Replacements in a minibinder against a putative pterin-4-alpha-carbinolamine dehydratase

The target is a putative pterin-4-alpha-carbinolamine dehydratase from Bacteroidota, or possibly one domain of it. The site consists of a strand near its N-terminus, one face of a helix, and a neighbouring strand and loop.

Target sequence: MTNRQLSPSDNSNSSGTGDGKWTEQDNKLYRKFQFKNFSEAFAFMTRVALEAEKMDHHPLWTNVYNTVEVWLSTHSAGDIVTEKDRQLAKKMDVMV

The 63-residue starting binder: EIKTYTDYDKDDRIVAVEGYDEDGNLLLRAEFPPDEPYAILYTYDENGKLRSKRIYYDAERNQ

The two are predicted to dock like this:
């Protein structure tokens, strides 16, 4: 009875990647994601966590109910935005 | 490449997310008990042994 769906590994299911949802301020990329409920929000975070581990690059983020807020910067580069942050942002955009 | 699967029940509710490495080893499984405001996260080491099991609650009780 359980249906299984493979998450995209590229931008094949791009939902408007880089459509202006990320803002760059104070040396961080920021985006707020909203989902139907907690399970959808946490499932998203779980999918991202797997990609973050692969990249060895992790977001600063919060989850409250259906909302995930994300701040991306690179601590080892002096807490600024780097290409790793931009790559992770693009990955998150396609994992919604 | 890591492969990530999302599992749904017959009512289209999320029940699990699983990530596998390129060799087919399970790296991580998140479970979502029906109608509950929490998730159960299992992580595994490179040999497939359970490393941790943690419960994550909604920071604000699900309303």
């Amino acid at each position: 009875m359980t249906n299984r769906q493979l998450s995209p590994s590229d931008n094949s299911n791009s939902s408007g990647t880089g459509d202006g949802k990320w803002t760059e301020q104070d040396n961080k990329l920021y985006r707020k994601f909203q989902f139907k409920n907690f399970s959808e929000a946490f499932a998203f975070m779980t999918r991202v966590a797997l990609e973050a581990e692969k990249m060895d690059h992790h977001p600063l983020w919060t989850n409250v109910y259906n909302t995930v807020e994300v701040w991306l910067s690179t601590h080892s580069a002096g807490d600024i935005v780097t290409e790793k942050d931009r790559q992770l942002a693009k990955k998150m955009d396609v994992m919604v | 490449e890591i492969k990530t699967y999302t599992d749904y029940d017959k009512d289209d509710r999320i029940v699990a997310v699983e990530g596998y490495d390129e060799d087919g080893n399970l790296l991580l499984r998140a479970e979502f008990p029906p109608d509950e405001p929490y998730a159960i996260l299992y992580t595994y080491d490179e040999n497939g042994k359970l490393r941790s099991k943690r419960i994550y609650y909604d920071a604000e009780r699900n309303q």

The binder's first strand pairs with the target's N-terminal segment through backbone hydrogen bonds to Asn3, Gln5 and Ser7. Its sheet lies against the target helix from Phe38 to Lys54, and its C-terminal tail reaches target Val64 and Tyr65. Every structure here is a prediction, and every change in binding is computed from those structures rather than measured. Each mutant is compared with its parent, the best design up to that point.

Thr4Leu, Tyr8Ser and Phe32His together give a large predicted loss. In the parent, binder Thr4 and Tyr8 belong to the paired strand, while Phe32 rests against target Ser39, Phe42 and Ala43. The mutant cannot be placed reliably, so its contacts are unknown. A polar histidine may suit that largely hydrophobic patch poorly, but either strand replacement could also contribute.

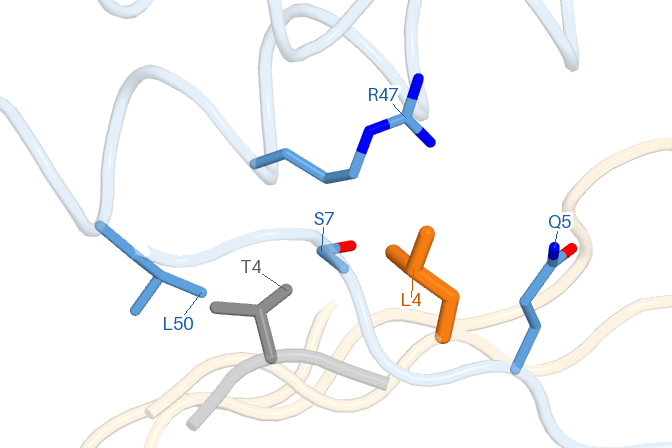
Thr4Leu overlaid on the parent's pose near target Gln5, Ser7, Arg47 and Leu50, with the old side chain gray, the new one orange and target residues blue. Throughout, dashed lines are the polar contacts of just the one model drawn; a bond that most other predictions lack is treated as absent in the text.

Thr6Ile is predicted to weaken binding. Binder Thr6 pairs with target Gln5 through the backbone, a bond isoleucine could in principle keep, yet the mutant's position is uncertain. Both side chains are beta-branched, so the likely cost is the missing hydroxyl or the added bulk.

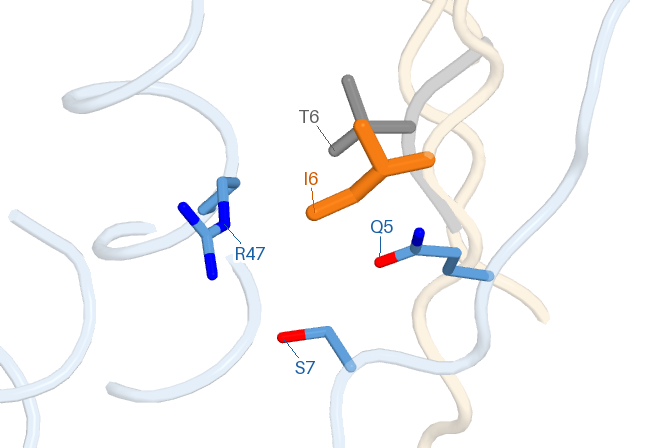
Thr6Ile beside target Gln5, Ser7 and Arg47.

Tyr56Phe leaves predicted binding about the same and is not kept. Either ring lies against target Phe42, which suggests that the aromatic surface makes the contact and the hydroxyl adds little.

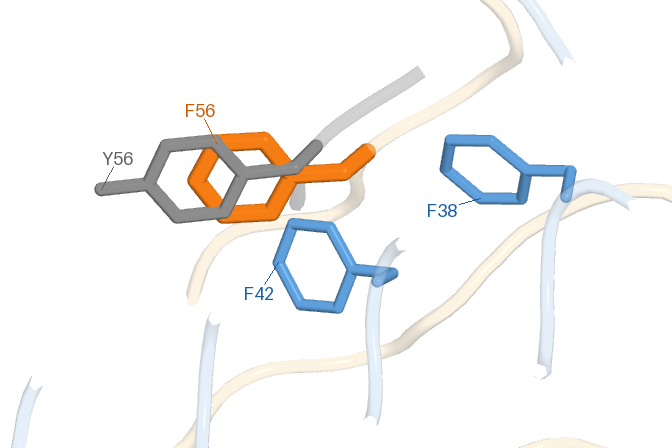
Tyr56Phe with target Phe38 and Phe42.

Combining Phe32Ile, Pro37Asp and Ala39Leu is predicted to weaken binding greatly. Binder Phe32 and Ala39 both meet target Phe42 in the parent, and Pro37 grazes target Phe38. No dependable arrangement emerges for the mutant. Removing a ring while enlarging its neighbour could spoil the fit around Phe42, though the new loop charge may matter too.

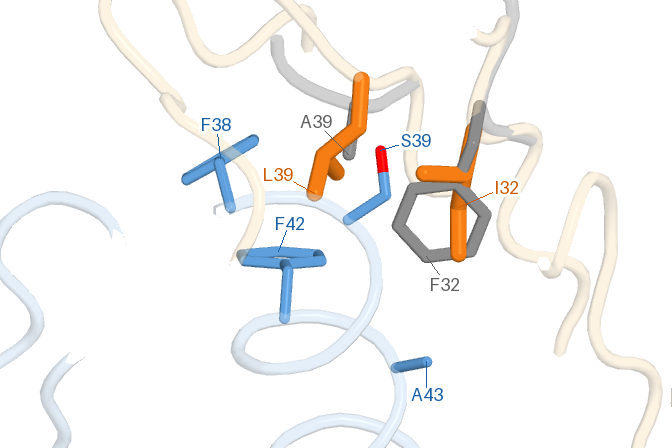
Phe32Ile and Ala39Leu overlaid on the parent's pose, with target Phe38, Ser39, Phe42 and Ala43.

With Asp58Ser, predicted binding is essentially unchanged, and the parent stays. Binder Asp58 touches target Phe38 and Tyr65 and hydrogen bonds to the Tyr65 backbone. Serine keeps only the Phe38 contact, but binder Arg61 now leans on Tyr65, so the tail appears to trade one interaction for another.

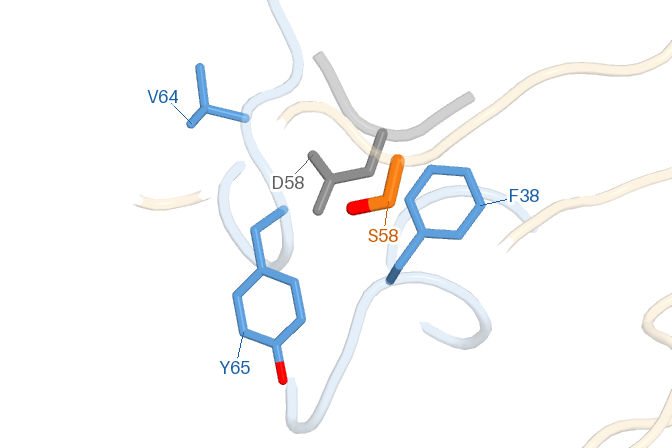
Asp58Ser among target Phe38, Val64 and Tyr65.

Glu1Tyr, Glu18Ile and Phe32Ile produce a large predicted loss, with no trustworthy model of the complex. Replacing binder Glu1 removes a like charge near target Asp10, which ought to be harmless. However, the mutant also gives up Glu18's salt bridge to target Arg4 and the Phe32 ring against the helix, and either could account for the result.

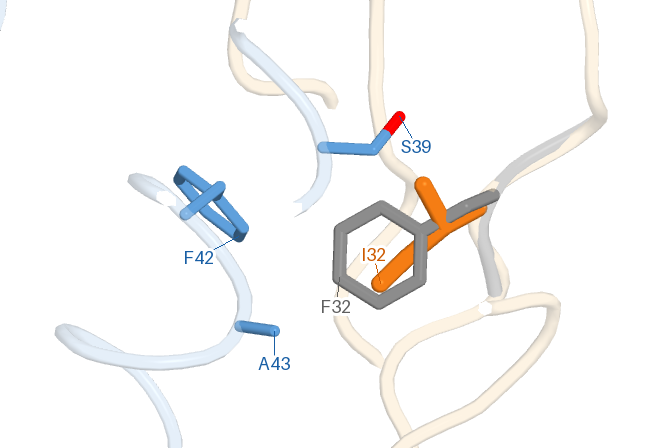
Phe32Ile overlaid on the parent's pose beside target Ser39, Phe42 and Ala43.

Asp7Glu brings a predicted loss. Binder Asp7 lies against target Arg4 and forms a salt bridge with it. Glutamate keeps the charge but carries it one methylene farther out. The mutant's placement is too uncertain to show what happens, but the result suggests that reach matters here as well as charge.

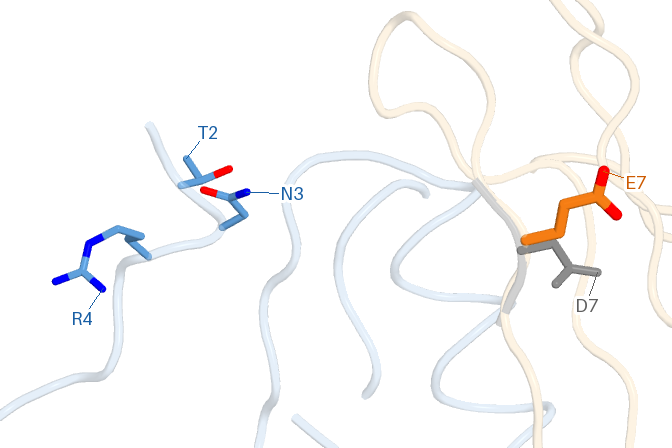
Asp7Glu near target Thr2, Asn3 and Arg4.

The mutant carrying Ile2Val, Asp7Phe and Leu28Tyr is predicted to bind much more weakly. In the parent, binder Ile2 touches target Leu50 and Lys54, and Leu28 also meets Leu50. The new contacts cannot be read with confidence, but phenylalanine cannot replace Asp7's salt bridge to target Arg4. The other two replacements may also disturb the packing around Leu50.

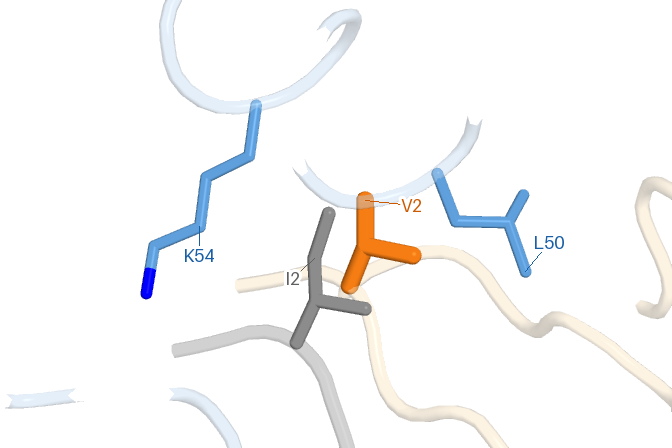
Ile2Val with target Leu50 and Lys54.

Glu18Trp, Tyr38Leu and Asp58Phe are together predicted to weaken binding sharply, and the mutant finds no convincing position. Binder Tyr38 only brushes target Phe38, whereas Glu18 pairs with target Arg4 and Asp58 bonds to the backbone of target Tyr65. Exchanging both carboxylates for bulky rings is a plausible cause, although the three effects cannot be separated.

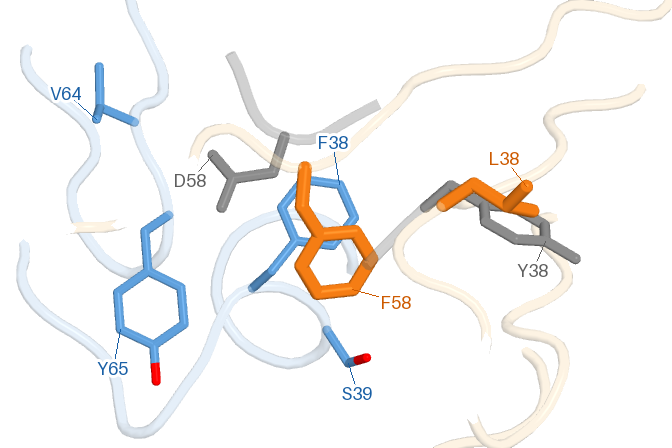
Asp58Phe and Tyr38Leu with target Phe38, Ser39, Val64 and Tyr65.

Leu28Met is predicted to strengthen binding, and this mutant becomes the parent. From the binder's third strand, leucine reaches only target Leu50, while methionine reaches Thr46 and Ala49 as well. Its longer, unbranched side chain probably follows the helix surface more closely while keeping the contact hydrophobic.

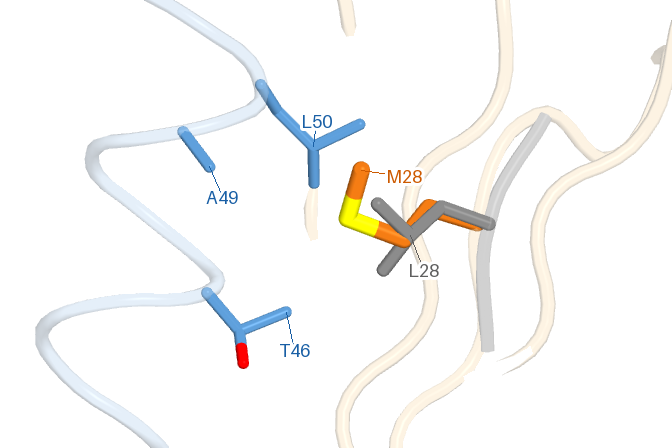
Leu28Met beside target Thr46, Ala49 and Leu50.

On the Met28 parent, Glu1Asp, Val17Ile and Asp58Ser give a predicted loss. Binder Glu1 forms a salt bridge with target Lys54 in this parent, and aspartate preserves it. Ser58 and its neighbour Ala59 gain hydrogen bonds to the backbone of target Tyr65. Ile17 keeps valine's contacts with target Ala43 and Thr46 and adds Arg47, but binder Thr4 loses Arg47 and Met28 loses Thr46. The larger side chain may be displacing its neighbours.

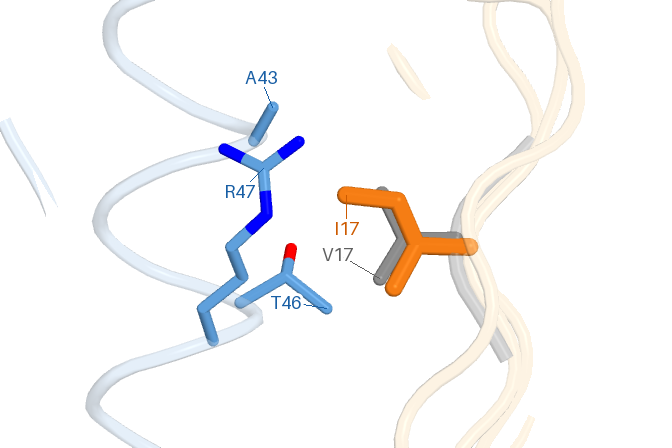
Val17Ile with target Ala43, Thr46 and Arg47.

Val17Ile alone gives a large predicted loss, and the binder can no longer be positioned with confidence. This supports the idea that valine already fills the space over target Ala43 and Thr46. The accompanying replacements in the previous mutant apparently softened the damage, perhaps through the extra bonds at the tail.

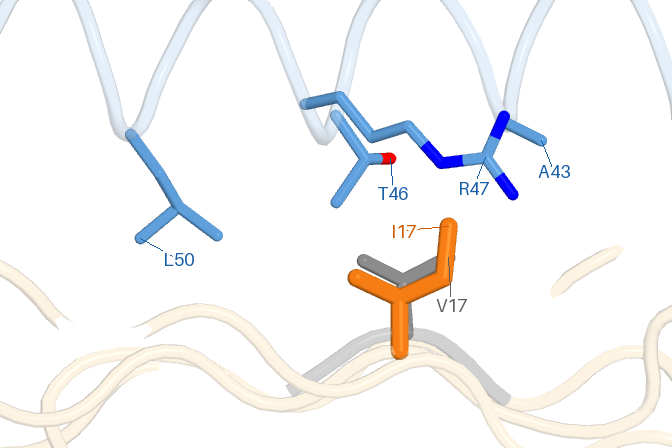
Val17Ile with target Ala43, Thr46, Arg47 and Leu50.

Tyr56Phe, now in the presence of Met28, makes no appreciable difference to predicted binding. The ring meets target Phe42 with or without its hydroxyl, as before, and the parent keeps its tyrosine.

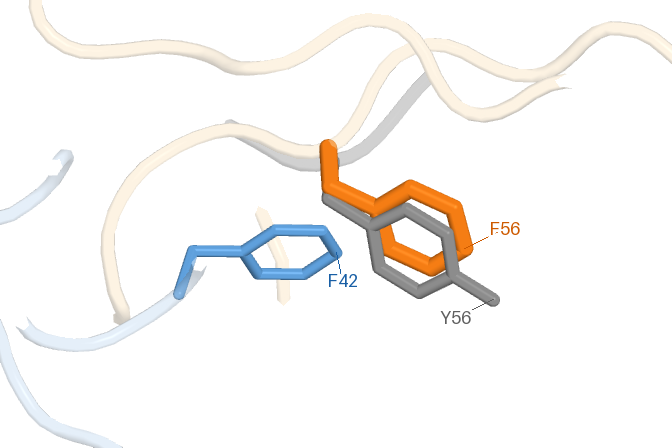
Tyr56Phe next to target Phe42.

Phe32Lys is predicted to weaken binding severely. It puts a flexible, charged side chain where the binder's ring covered target Ser39, Phe42 and Ala43, and no reliable complex results. Losing that surface and burying a charge would both be costly. This replacement isolates position 32 and makes it more plausible that histidine and isoleucine there contributed to the earlier losses.

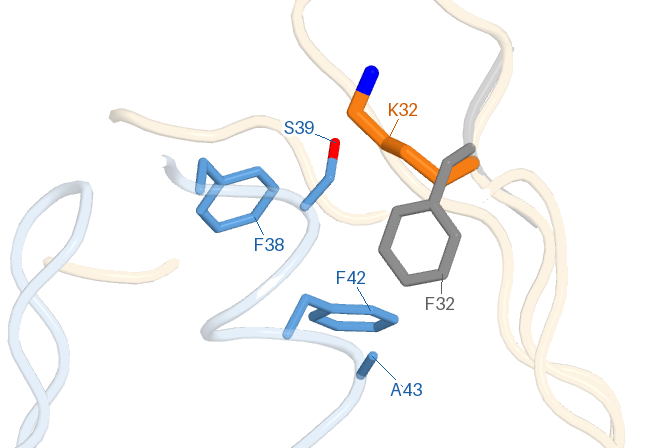
Phe32Lys among target Phe38, Ser39, Phe42 and Ala43.

Asp23Asn, Arg51Lys and Lys53Ala leave predicted binding level with the parent and are not carried forward. None of these binder positions makes a persistent contact with the target, before or after. Binder Met28 slips away from target Ala49 at no evident cost.

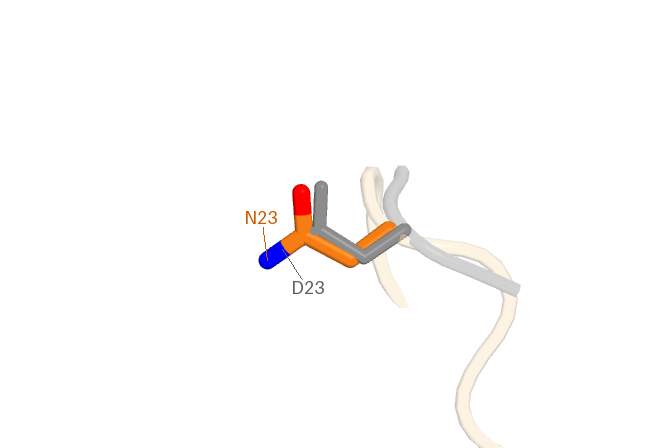
Asp23Asn, with no target residue close enough to be drawn.

For Leu27Lys, Ala39Tyr and Leu41Asn, the prediction is a large loss. In the parent, binder Leu27 meets target Leu50, Ala39 meets Phe42, and Leu41 lightly touches Thr46. The mutant's contacts remain unresolved. Two hydrophobic side chains become polar and a small one becomes bulky, so poorer packing and crowding are both possible.

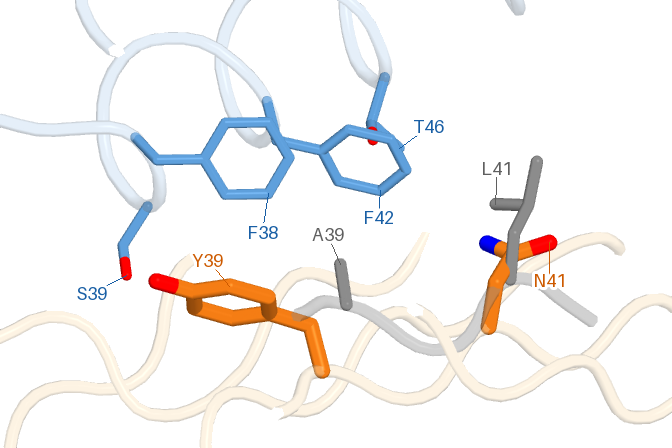
Ala39Tyr and Leu41Asn with target Phe38, Ser39, Phe42 and Thr46.

Ile14Tyr is predicted to be neutral and is not kept. On the binder's second strand, tyrosine retains isoleucine's contacts with target Glu40 and Ala43 and adds Ser39. Elsewhere, binder Val15 picks up target Thr2, Ala30 picks up Phe42, and Thr4 exchanges packing against target Ser7 for another hydrogen bond. There seems to be room for a ring here, but the added contacts bring no predicted benefit.

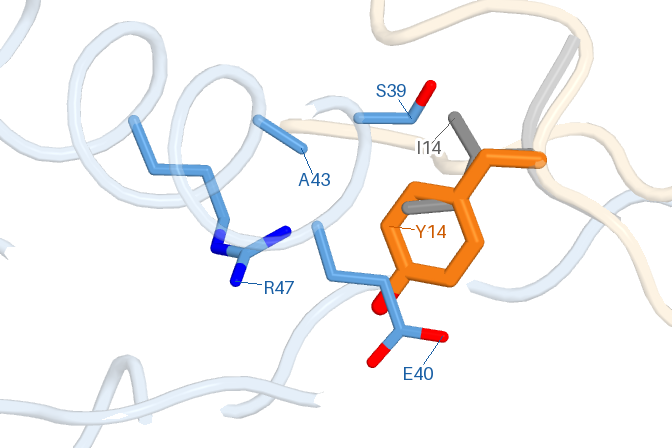
Ile14Tyr near target Ser39, Glu40, Ala43 and Arg47.

Asp23Asn, Tyr56Phe and Asp58Ser together give a large predicted gain, and all three are kept. Binder Asn23 has no lasting target contact, and Phe56 still lies against target Phe42. Ser58 keeps target Phe38 and exchanges aspartate's packing against Tyr65 for a hydrogen bond between the two backbones. Binder Ala39 now reaches target Phe38, Arg61 rests on target Val64, and Asn62 pairs with the backbone of target Asn63.

A better seated tail is a reasonable explanation, but no single replacement can take the credit. Tyr56Phe was neutral twice, Asp58Ser was neutral on the starting design, and Asp23Asn was part of a neutral combination. They may act jointly on the Met28 background, though the contacts do not reveal how.

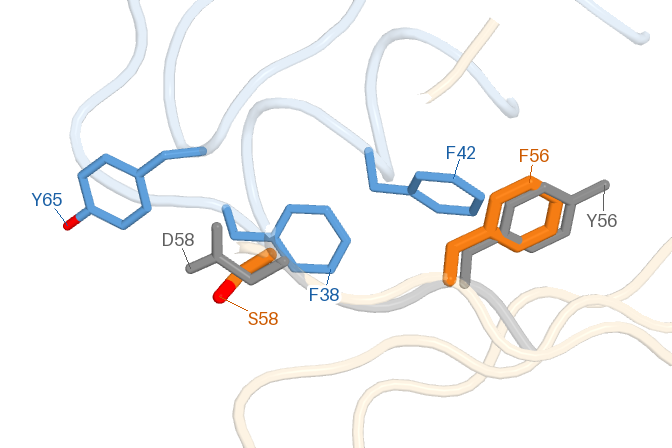
Asp58Ser and Tyr56Phe with target Phe38, Phe42 and Tyr65.

The best design overall carries Asp23Asn, Leu28Met, Tyr56Phe and Asp58Ser. It has a confidently modelled interface and is predicted to bind much more strongly than the starting binder.

Final sequence: EIKTYTDYDKDDRIVAVEGYDENGNLLMRAEFPPDEPYAILYTYDENGKLRSKRIFYSAERNQ

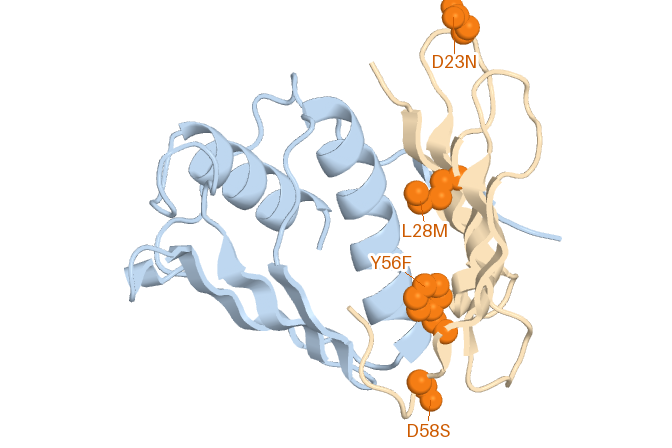
The whole final complex, with the target pale blue, the binder pale orange and the side chains that differ from the start as orange spheres.

Against this target, the predictions favor a binder that pairs with the N-terminal strand and covers the helix with closely fitted hydrophobic side chains. Binder Thr4, Thr6 and Tyr8 supply the backbone pairing, and threonine is preferred to isoleucine at position 6, where it also hydrogen bonds to target Arg47 in the final model. Target Arg4 is met by acidic side chains at binder positions 7 and 18, with the shorter aspartate preferred at 7. The evidence for Glu18 comes only from combined replacements.

Over the helix, the favored binder residues are Phe32 against target Phe42 and Ala43, a compact Val17 over Ala43 and Thr46, and a flexible Met28 spanning Thr46, Ala49 and Leu50. Binder position 56 accepts either phenylalanine or tyrosine, and position 14 either isoleucine or tyrosine. In the tail, Ser58 is favored in company with Asn23 and Phe56, where the binder's backbone bonds to target Asn63 and Tyr65. The predictions argue against replacing Phe32, enlarging Val17 or giving up the salt bridges to target Arg4, and, less directly, against bulk at binder Ala39 or polar side chains in place of the leucines facing the helix.